Scientist: What is the target?

Colleague: It is the archaeal 50S ribosomal protein L14e, part of the large ribosomal subunit. The site combines strand and loop residues with the end of a helix.

Scientist: The target sequence is MVVERGRVCTKLLGREAGNICAITERVDKNFAMVVGPNVRKRRCNITHLELHDTKLELPDEASDDDFINELTKMIQ

The starting nanobody, numbered sequentially rather than by an antibody scheme, is QVQLQESGGGLVQAGGSLRLSCAAAGRTSSIYLMGWFRQAPGKEREFVGTMLWSSGRTYYADSVKGRFIISRDNAKNTVYLQMNSLKPEDTAVYYCAAYVPLGSLSHLKQYWGQGTQVTVSS

How do they meet?

Colleague: The binder's Phe47, Thr50, Tyr59 and Tyr99 gather around the target's loop from Leu12 to Ala17, and its Glu44 forms a salt bridge with Arg15 there. Its Tyr32, His107 and Leu108 meet the target's Glu50, Ile75 and Gly18, respectively. All structures and outcomes here are model predictions, untested by experiment.

Scientist: What does the binder mutation H107N do, in CDR3?

Colleague: The modelled interface is essentially unchanged. His107 rests against the target's Ile75 and hydrogen-bonds to its backbone. Asparagine keeps the contact without the bond, which suggests the bond is dispensable. The working design keeps histidine.

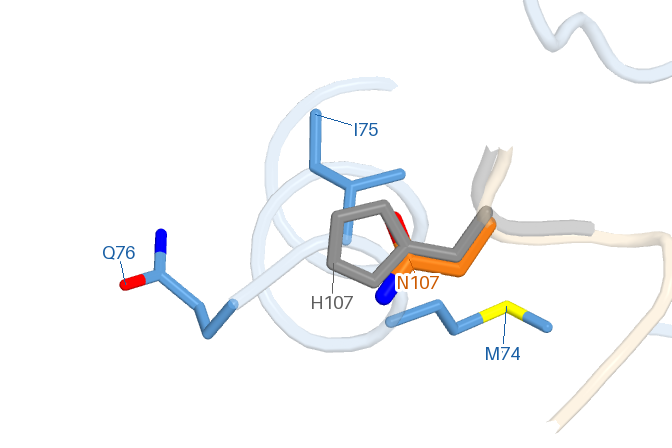
H107N near the target's Met74, Ile75 and Gln76, with the old side chain gray, the new one orange and target residues blue. Throughout, dashed lines are the polar contacts of just the one model drawn; only those that persist from model to model count as bonds in the text.

Scientist: What about L33R, in CDR1?

Colleague: It is a large predicted loss. Leu33 only grazes the target's Leu12 and Gly18, yet with arginine the binder has no reliable placement. A long, charged side chain may fit poorly beside these nonpolar residues.

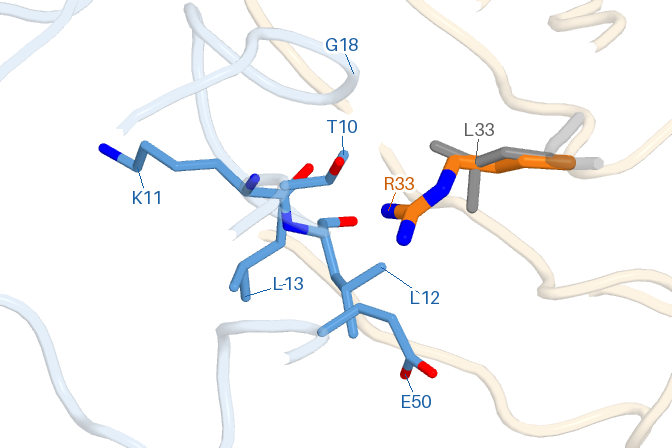
L33R laid onto the earlier design's pose, near the target's Leu12 and Gly18.

Scientist: And T50R, in CDR2?

Colleague: That is computed to be unfavorable. Thr50 hydrogen-bonds to the backbone of the target's Leu12, while the arginine design yields no trustworthy arrangement. Arginine is probably too long for a position so close to the loop.

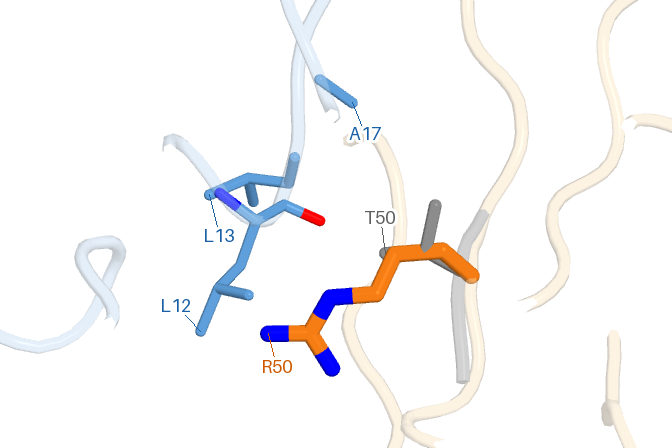
T50R laid onto the earlier design's pose, near the target's Leu12, Leu13 and Ala17.

Scientist: How does S106L, in CDR3, fare?

Colleague: The modelled interface improves greatly. Ser106 merely brushes the target's Val8, Ile20, His52, Met74 and Ile75, whereas leucine settles against Ile20, His52 and Thr54. It likely fills a largely hydrophobic patch that serine leaves uncovered. The binder's Leu52 also gains contact with the target's Leu12. This becomes the working design.

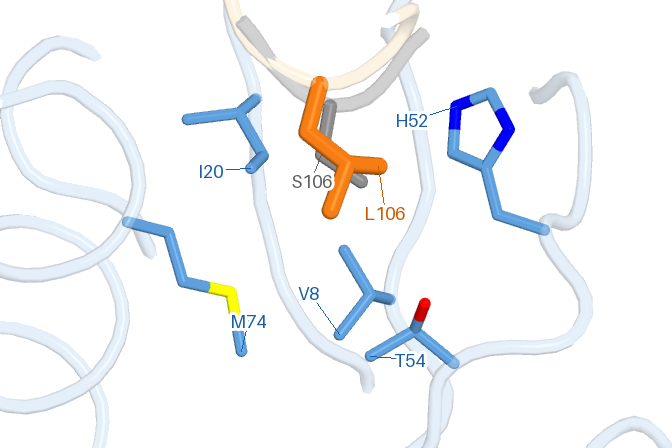
S106L among the target's Val8, Ile20, His52, Thr54 and Met74.

Scientist: What happens with Y32A, in CDR1?

Colleague: It is predicted to weaken binding. In the working design, Tyr32 lies against the target's Thr10 and Glu50 and hydrogen-bonds to the glutamate. Alanine, with neither ring nor hydroxyl, makes no lasting contact.

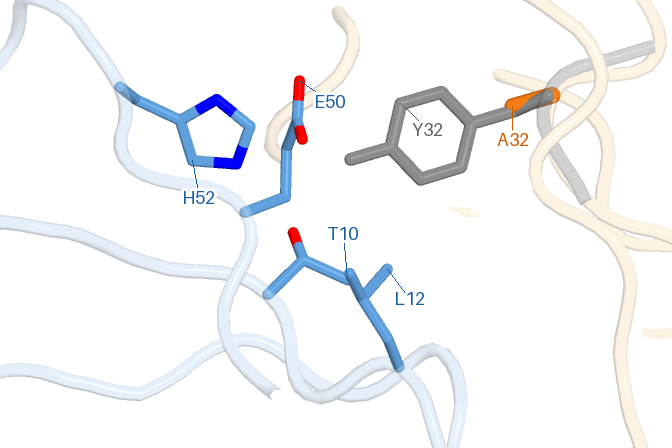
Y32A near the target's Thr10 and Glu50.

Scientist: And H107N with Leu106 present?

Colleague: The prediction stays about level. Asparagine again touches the target's Ile75 without the backbone hydrogen bond, and the binder's Tyr32 loses contact with the target's Thr10. Neither seems to cost much, and histidine stays.

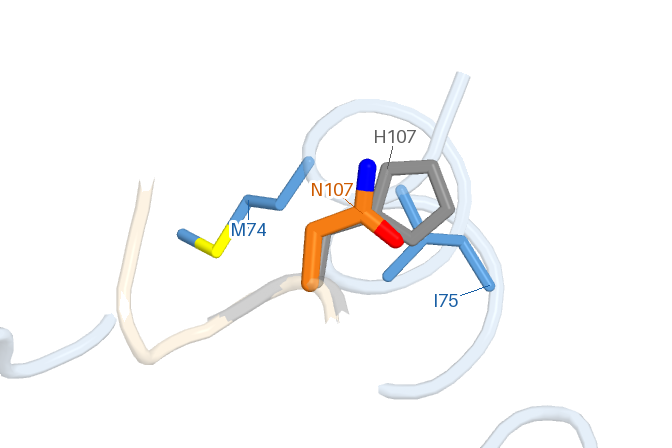
H107N beside the target's Met74 and Ile75.

Scientist: What does L106T do?

Colleague: The modelled interface deteriorates. Threonine keeps the target's Ile20 and His52 and trades Thr54 for Val8 and Met74. The contacts alone don't explain the loss, but a smaller, partly polar side chain probably buries less hydrophobic surface than leucine.

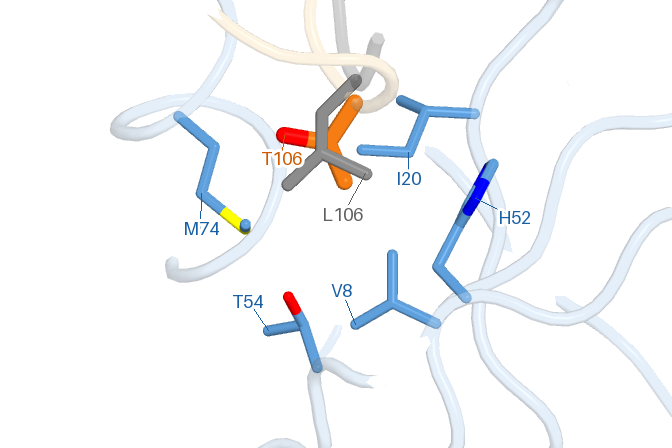
L106T among the target's Val8, Ile20, His52, Thr54 and Met74.

Scientist: How about Y59S, in CDR2?

Colleague: It is computed to be strongly unfavorable. Tyr59 covers the target's Leu12 and Leu13, while serine only skims them and His48. The binder's Arg57 gains a salt bridge to the target's Glu50 and a hydrogen bond to the Leu49 backbone, and its Phe47 gains contact with Ala17, though Tyr32 loses Thr10. The additions apparently cannot replace an aromatic ring over the leucines.

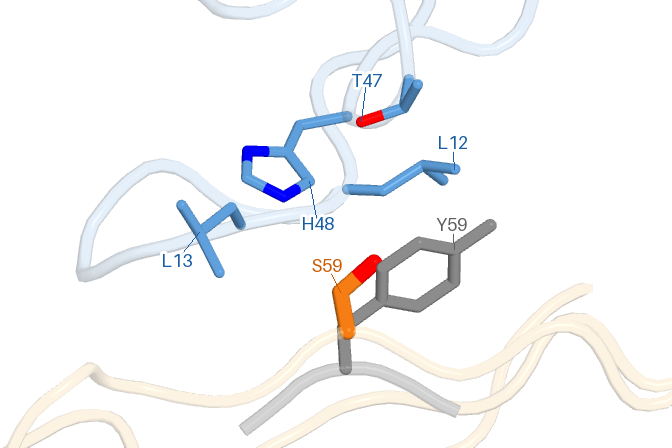
Y59S near the target's Leu12, Leu13 and His48.

Scientist: And Y32T?

Colleague: That is a predicted loss. Threonine has a hydroxyl but seems too short to reach the target's Thr10 and Glu50 as tyrosine does, and it holds no stable contact. The binder's Leu52 also slips off the target's Leu12.

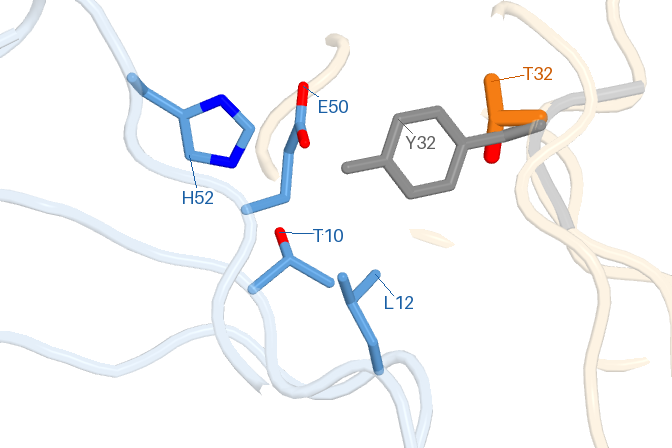
Y32T near the target's Thr10, Leu12 and Glu50.

Scientist: What comes of L108F, in CDR3?

Colleague: The modelled interface deteriorates sharply. Leu108 sits against the target's Gly18, but with phenylalanine no dependable complex emerges. Glycine lets a neighbor come close to the backbone, and that space may be too tight for a rigid ring.

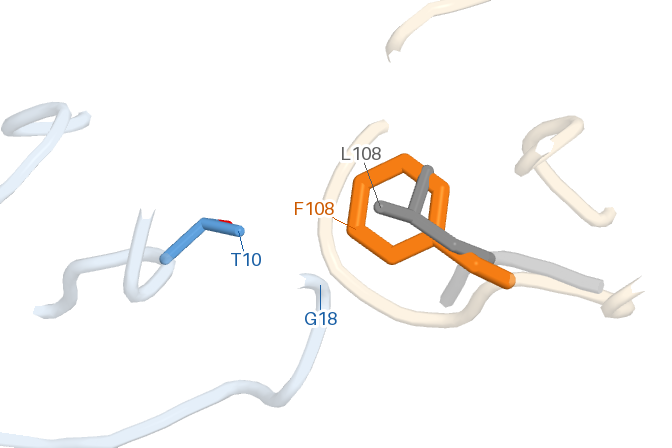
L108F near the target's Thr10 and Gly18.

Scientist: What about H107L?

Colleague: It is computed to be unfavorable. Leucine keeps histidine's contact with the target's Ile75 and drops the backbone hydrogen bond. Asparagine drops it too without a penalty, so the bond alone is no explanation. The position may prefer a polar side chain.

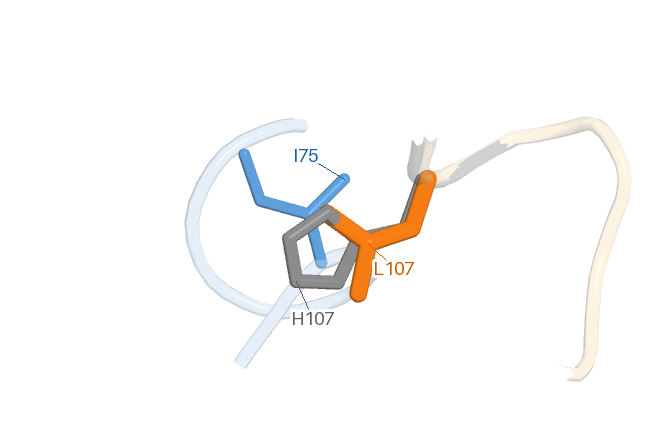
H107L beside the target's Ile75.

Scientist: And L52T, in CDR2?

Colleague: It is predicted to weaken binding considerably. The binder's Leu52 spans the target's Leu12 and Glu50, while threonine reaches only Leu12. Tyr32 also loses the target's Thr10. Leucine's longer nonpolar side chain probably helps link these parts of the site.

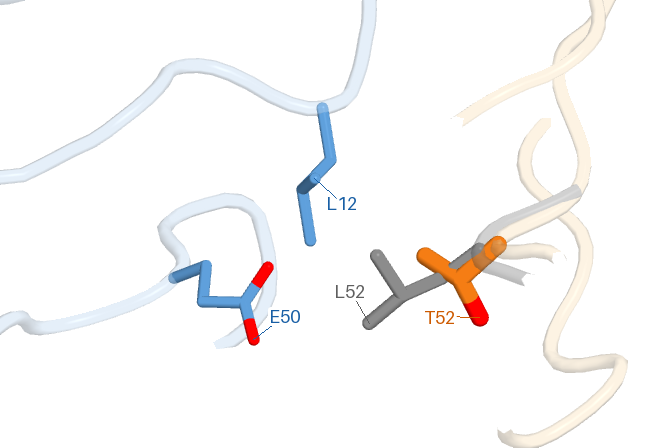
L52T near the target's Leu12 and Glu50.

Scientist: How does Y32N do?

Colleague: The modelled interface deteriorates. Asparagine can donate hydrogen bonds, but here it hardly reaches the target's Glu50 and gives up Thr10. The binder's Leu106 picks up the target's Val8, apparently too little to compensate.

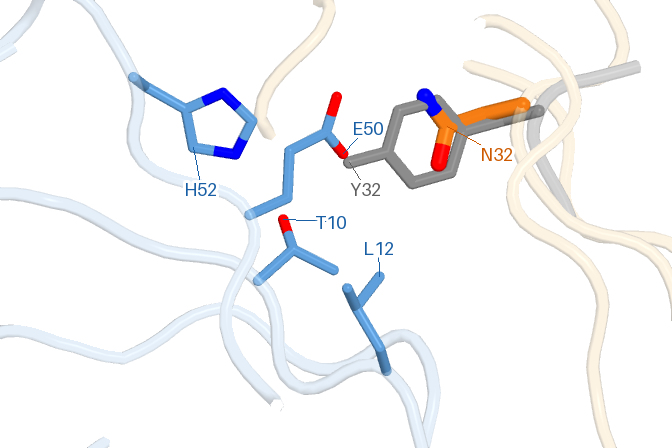
Y32N near the target's Thr10 and Glu50.

Scientist: And Y32S?

Colleague: It is a predicted loss. Serine has no persistent contact where tyrosine meets the target's Thr10 and Glu50, although Leu106 again gains Val8. As with threonine, a hydroxyl seems of little use without the ring that positions it.

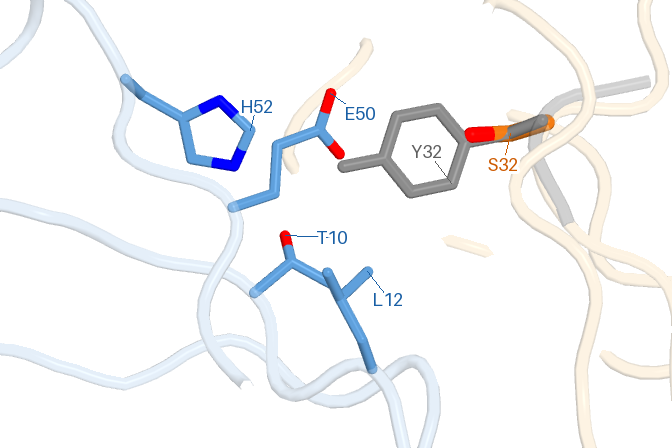
Y32S near the target's Thr10 and Glu50.

Scientist: What does Y32I give?

Colleague: A large predicted loss. Tyrosine's hold on the target's Thr10 and Glu50 gives way to an uncertain placement of the whole binder. Hydrophobic bulk alone seems insufficient, though the contacts cannot say why isoleucine does worse than the smaller replacements.

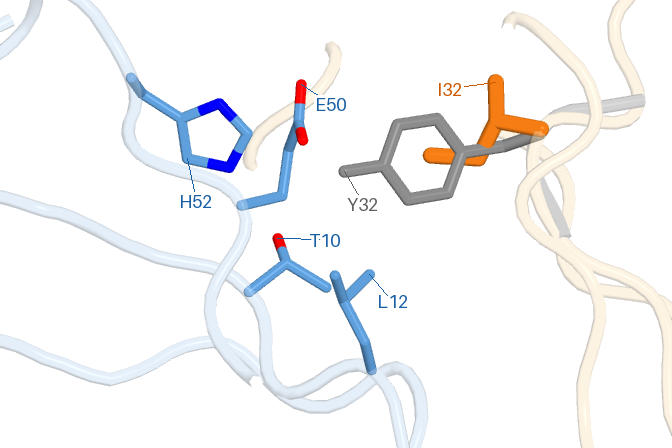
Y32I near the target's Thr10 and Glu50.

Scientist: What about L33Q?

Colleague: It is computed to be highly unfavorable. Leucine's light touch on the target's Leu12 and Gly18 is replaced by an unresolved binding arrangement. Neutral glutamine fares like arginine, so charge alone is unlikely to be the cause. Leu33 may provide nonpolar support for the binder's own loops.

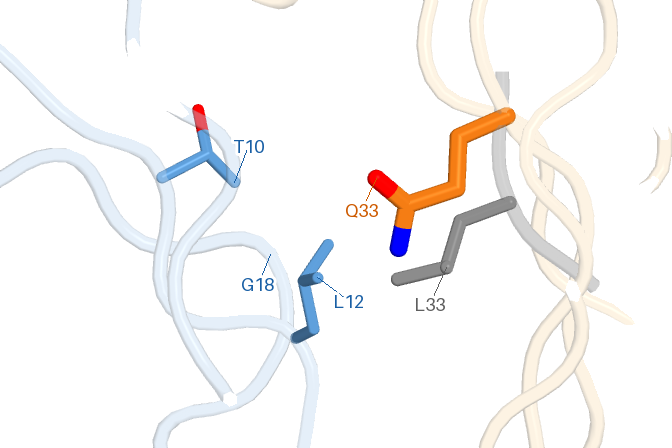
L33Q near the target's Thr10, Leu12 and Gly18.

Scientist: And L105I, in CDR3?

Colleague: It is predicted to strengthen binding. Leu105 only grazes the target's Thr10 and His52, while isoleucine rests against His52. The side chains are isomers, so the benefit probably comes from shape, with isoleucine branching closer to the backbone. It joins Leu106 in the working design.

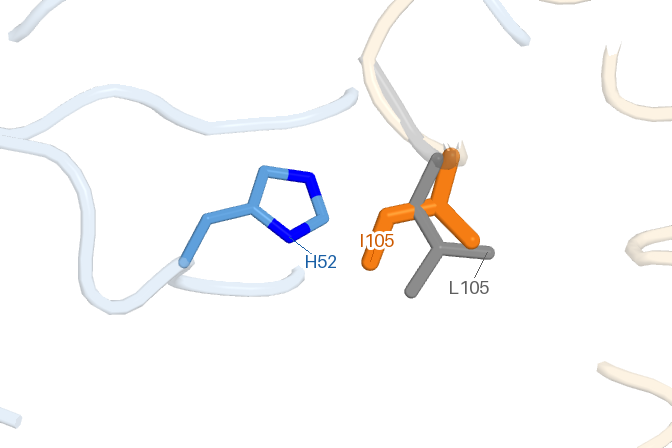
L105I beside the target's His52.

Scientist: How does H107N behave alongside Ile105?

Colleague: There is no appreciable predicted change. Asparagine still meets the target's Ile75 without histidine's backbone hydrogen bond, and the working design is unaltered.

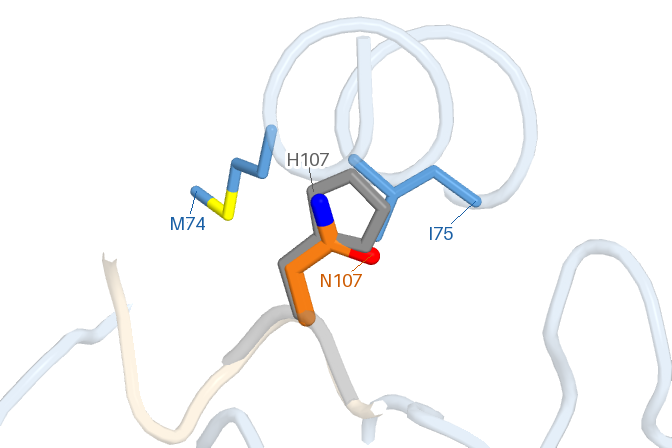
H107N next to the target's Met74 and Ile75.

Scientist: What does Y99W do, in CDR3?

Colleague: It is a predicted gain, and the working design takes it up. Like tyrosine, tryptophan lies against the target's Ala17 and Gly18 and hydrogen-bonds to the Ala17 backbone. The matching contacts leave the gain unexplained, though the broader ring may cover these small residues more fully.

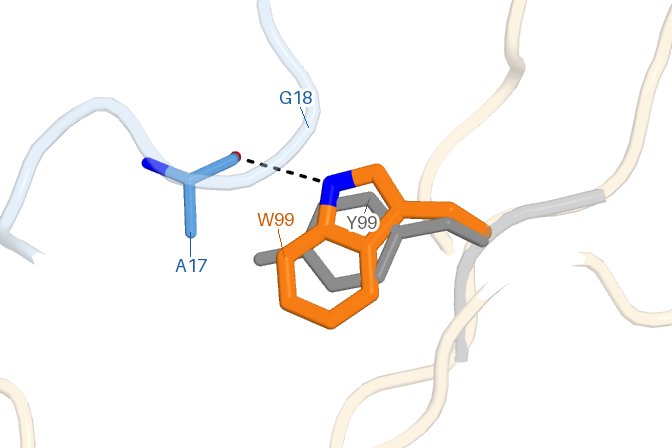
Y99W beside the target's Ala17 and Gly18.

Scientist: Which design is best overall?

Colleague: The one combining S106L, L105I and Y99W. Its modelled interface is far better than the starting one and is predicted with confidence, although Ile105's contact with the target's His52 is not among its firm contacts.

Its sequence is QVQLQESGGGLVQAGGSLRLSCAAAGRTSSIYLMGWFRQAPGKEREFVGTMLWSSGRTYYADSVKGRFIISRDNAKNTVYLQMNSLKPEDTAVYYCAAWVPLGSILHLKQYWGQGTQVTVSS

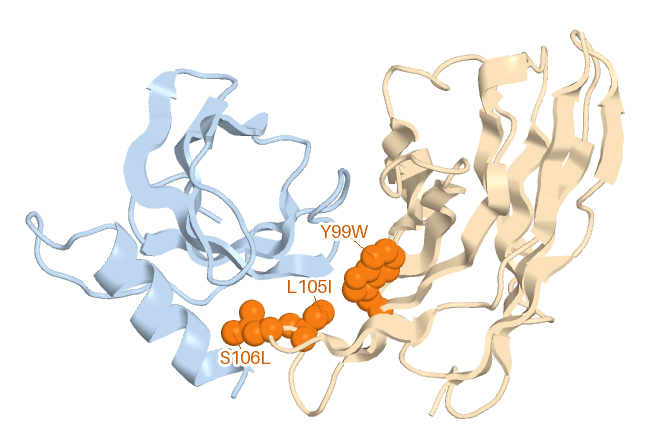
The whole final complex, with the target pale blue, the binder pale orange and the side chains that differ from the start as orange spheres.

Scientist: So what does this target want from a binder?

Colleague: The predictions favor well-fitted hydrophobic and aromatic side chains. Leucine at 106 fills the patch by the target's Ile20 and His52, and isoleucine is preferred beside it at 105. The binder's Tyr59 and Leu52 cover the target's Leu12, extending to Leu13 and Glu50 respectively. Tryptophan at 99 suits the target's Ala17 and Gly18, and tyrosine at 32 offers both a ring and a hydrogen bond to Glu50. The binder's Phe47 and its Glu44 salt bridge to Arg15 also persist, though no mutation probes them.

The predictions disfavor smaller side chains at binder positions 32, 52, 59 and 106, and long polar ones in place of Leu33. They favor compact threonine over arginine at 50 and leucine over phenylalanine at 108, where room seems limited. At 107, beside the target's Ile75, they favor a polar residue, histidine or asparagine, over leucine.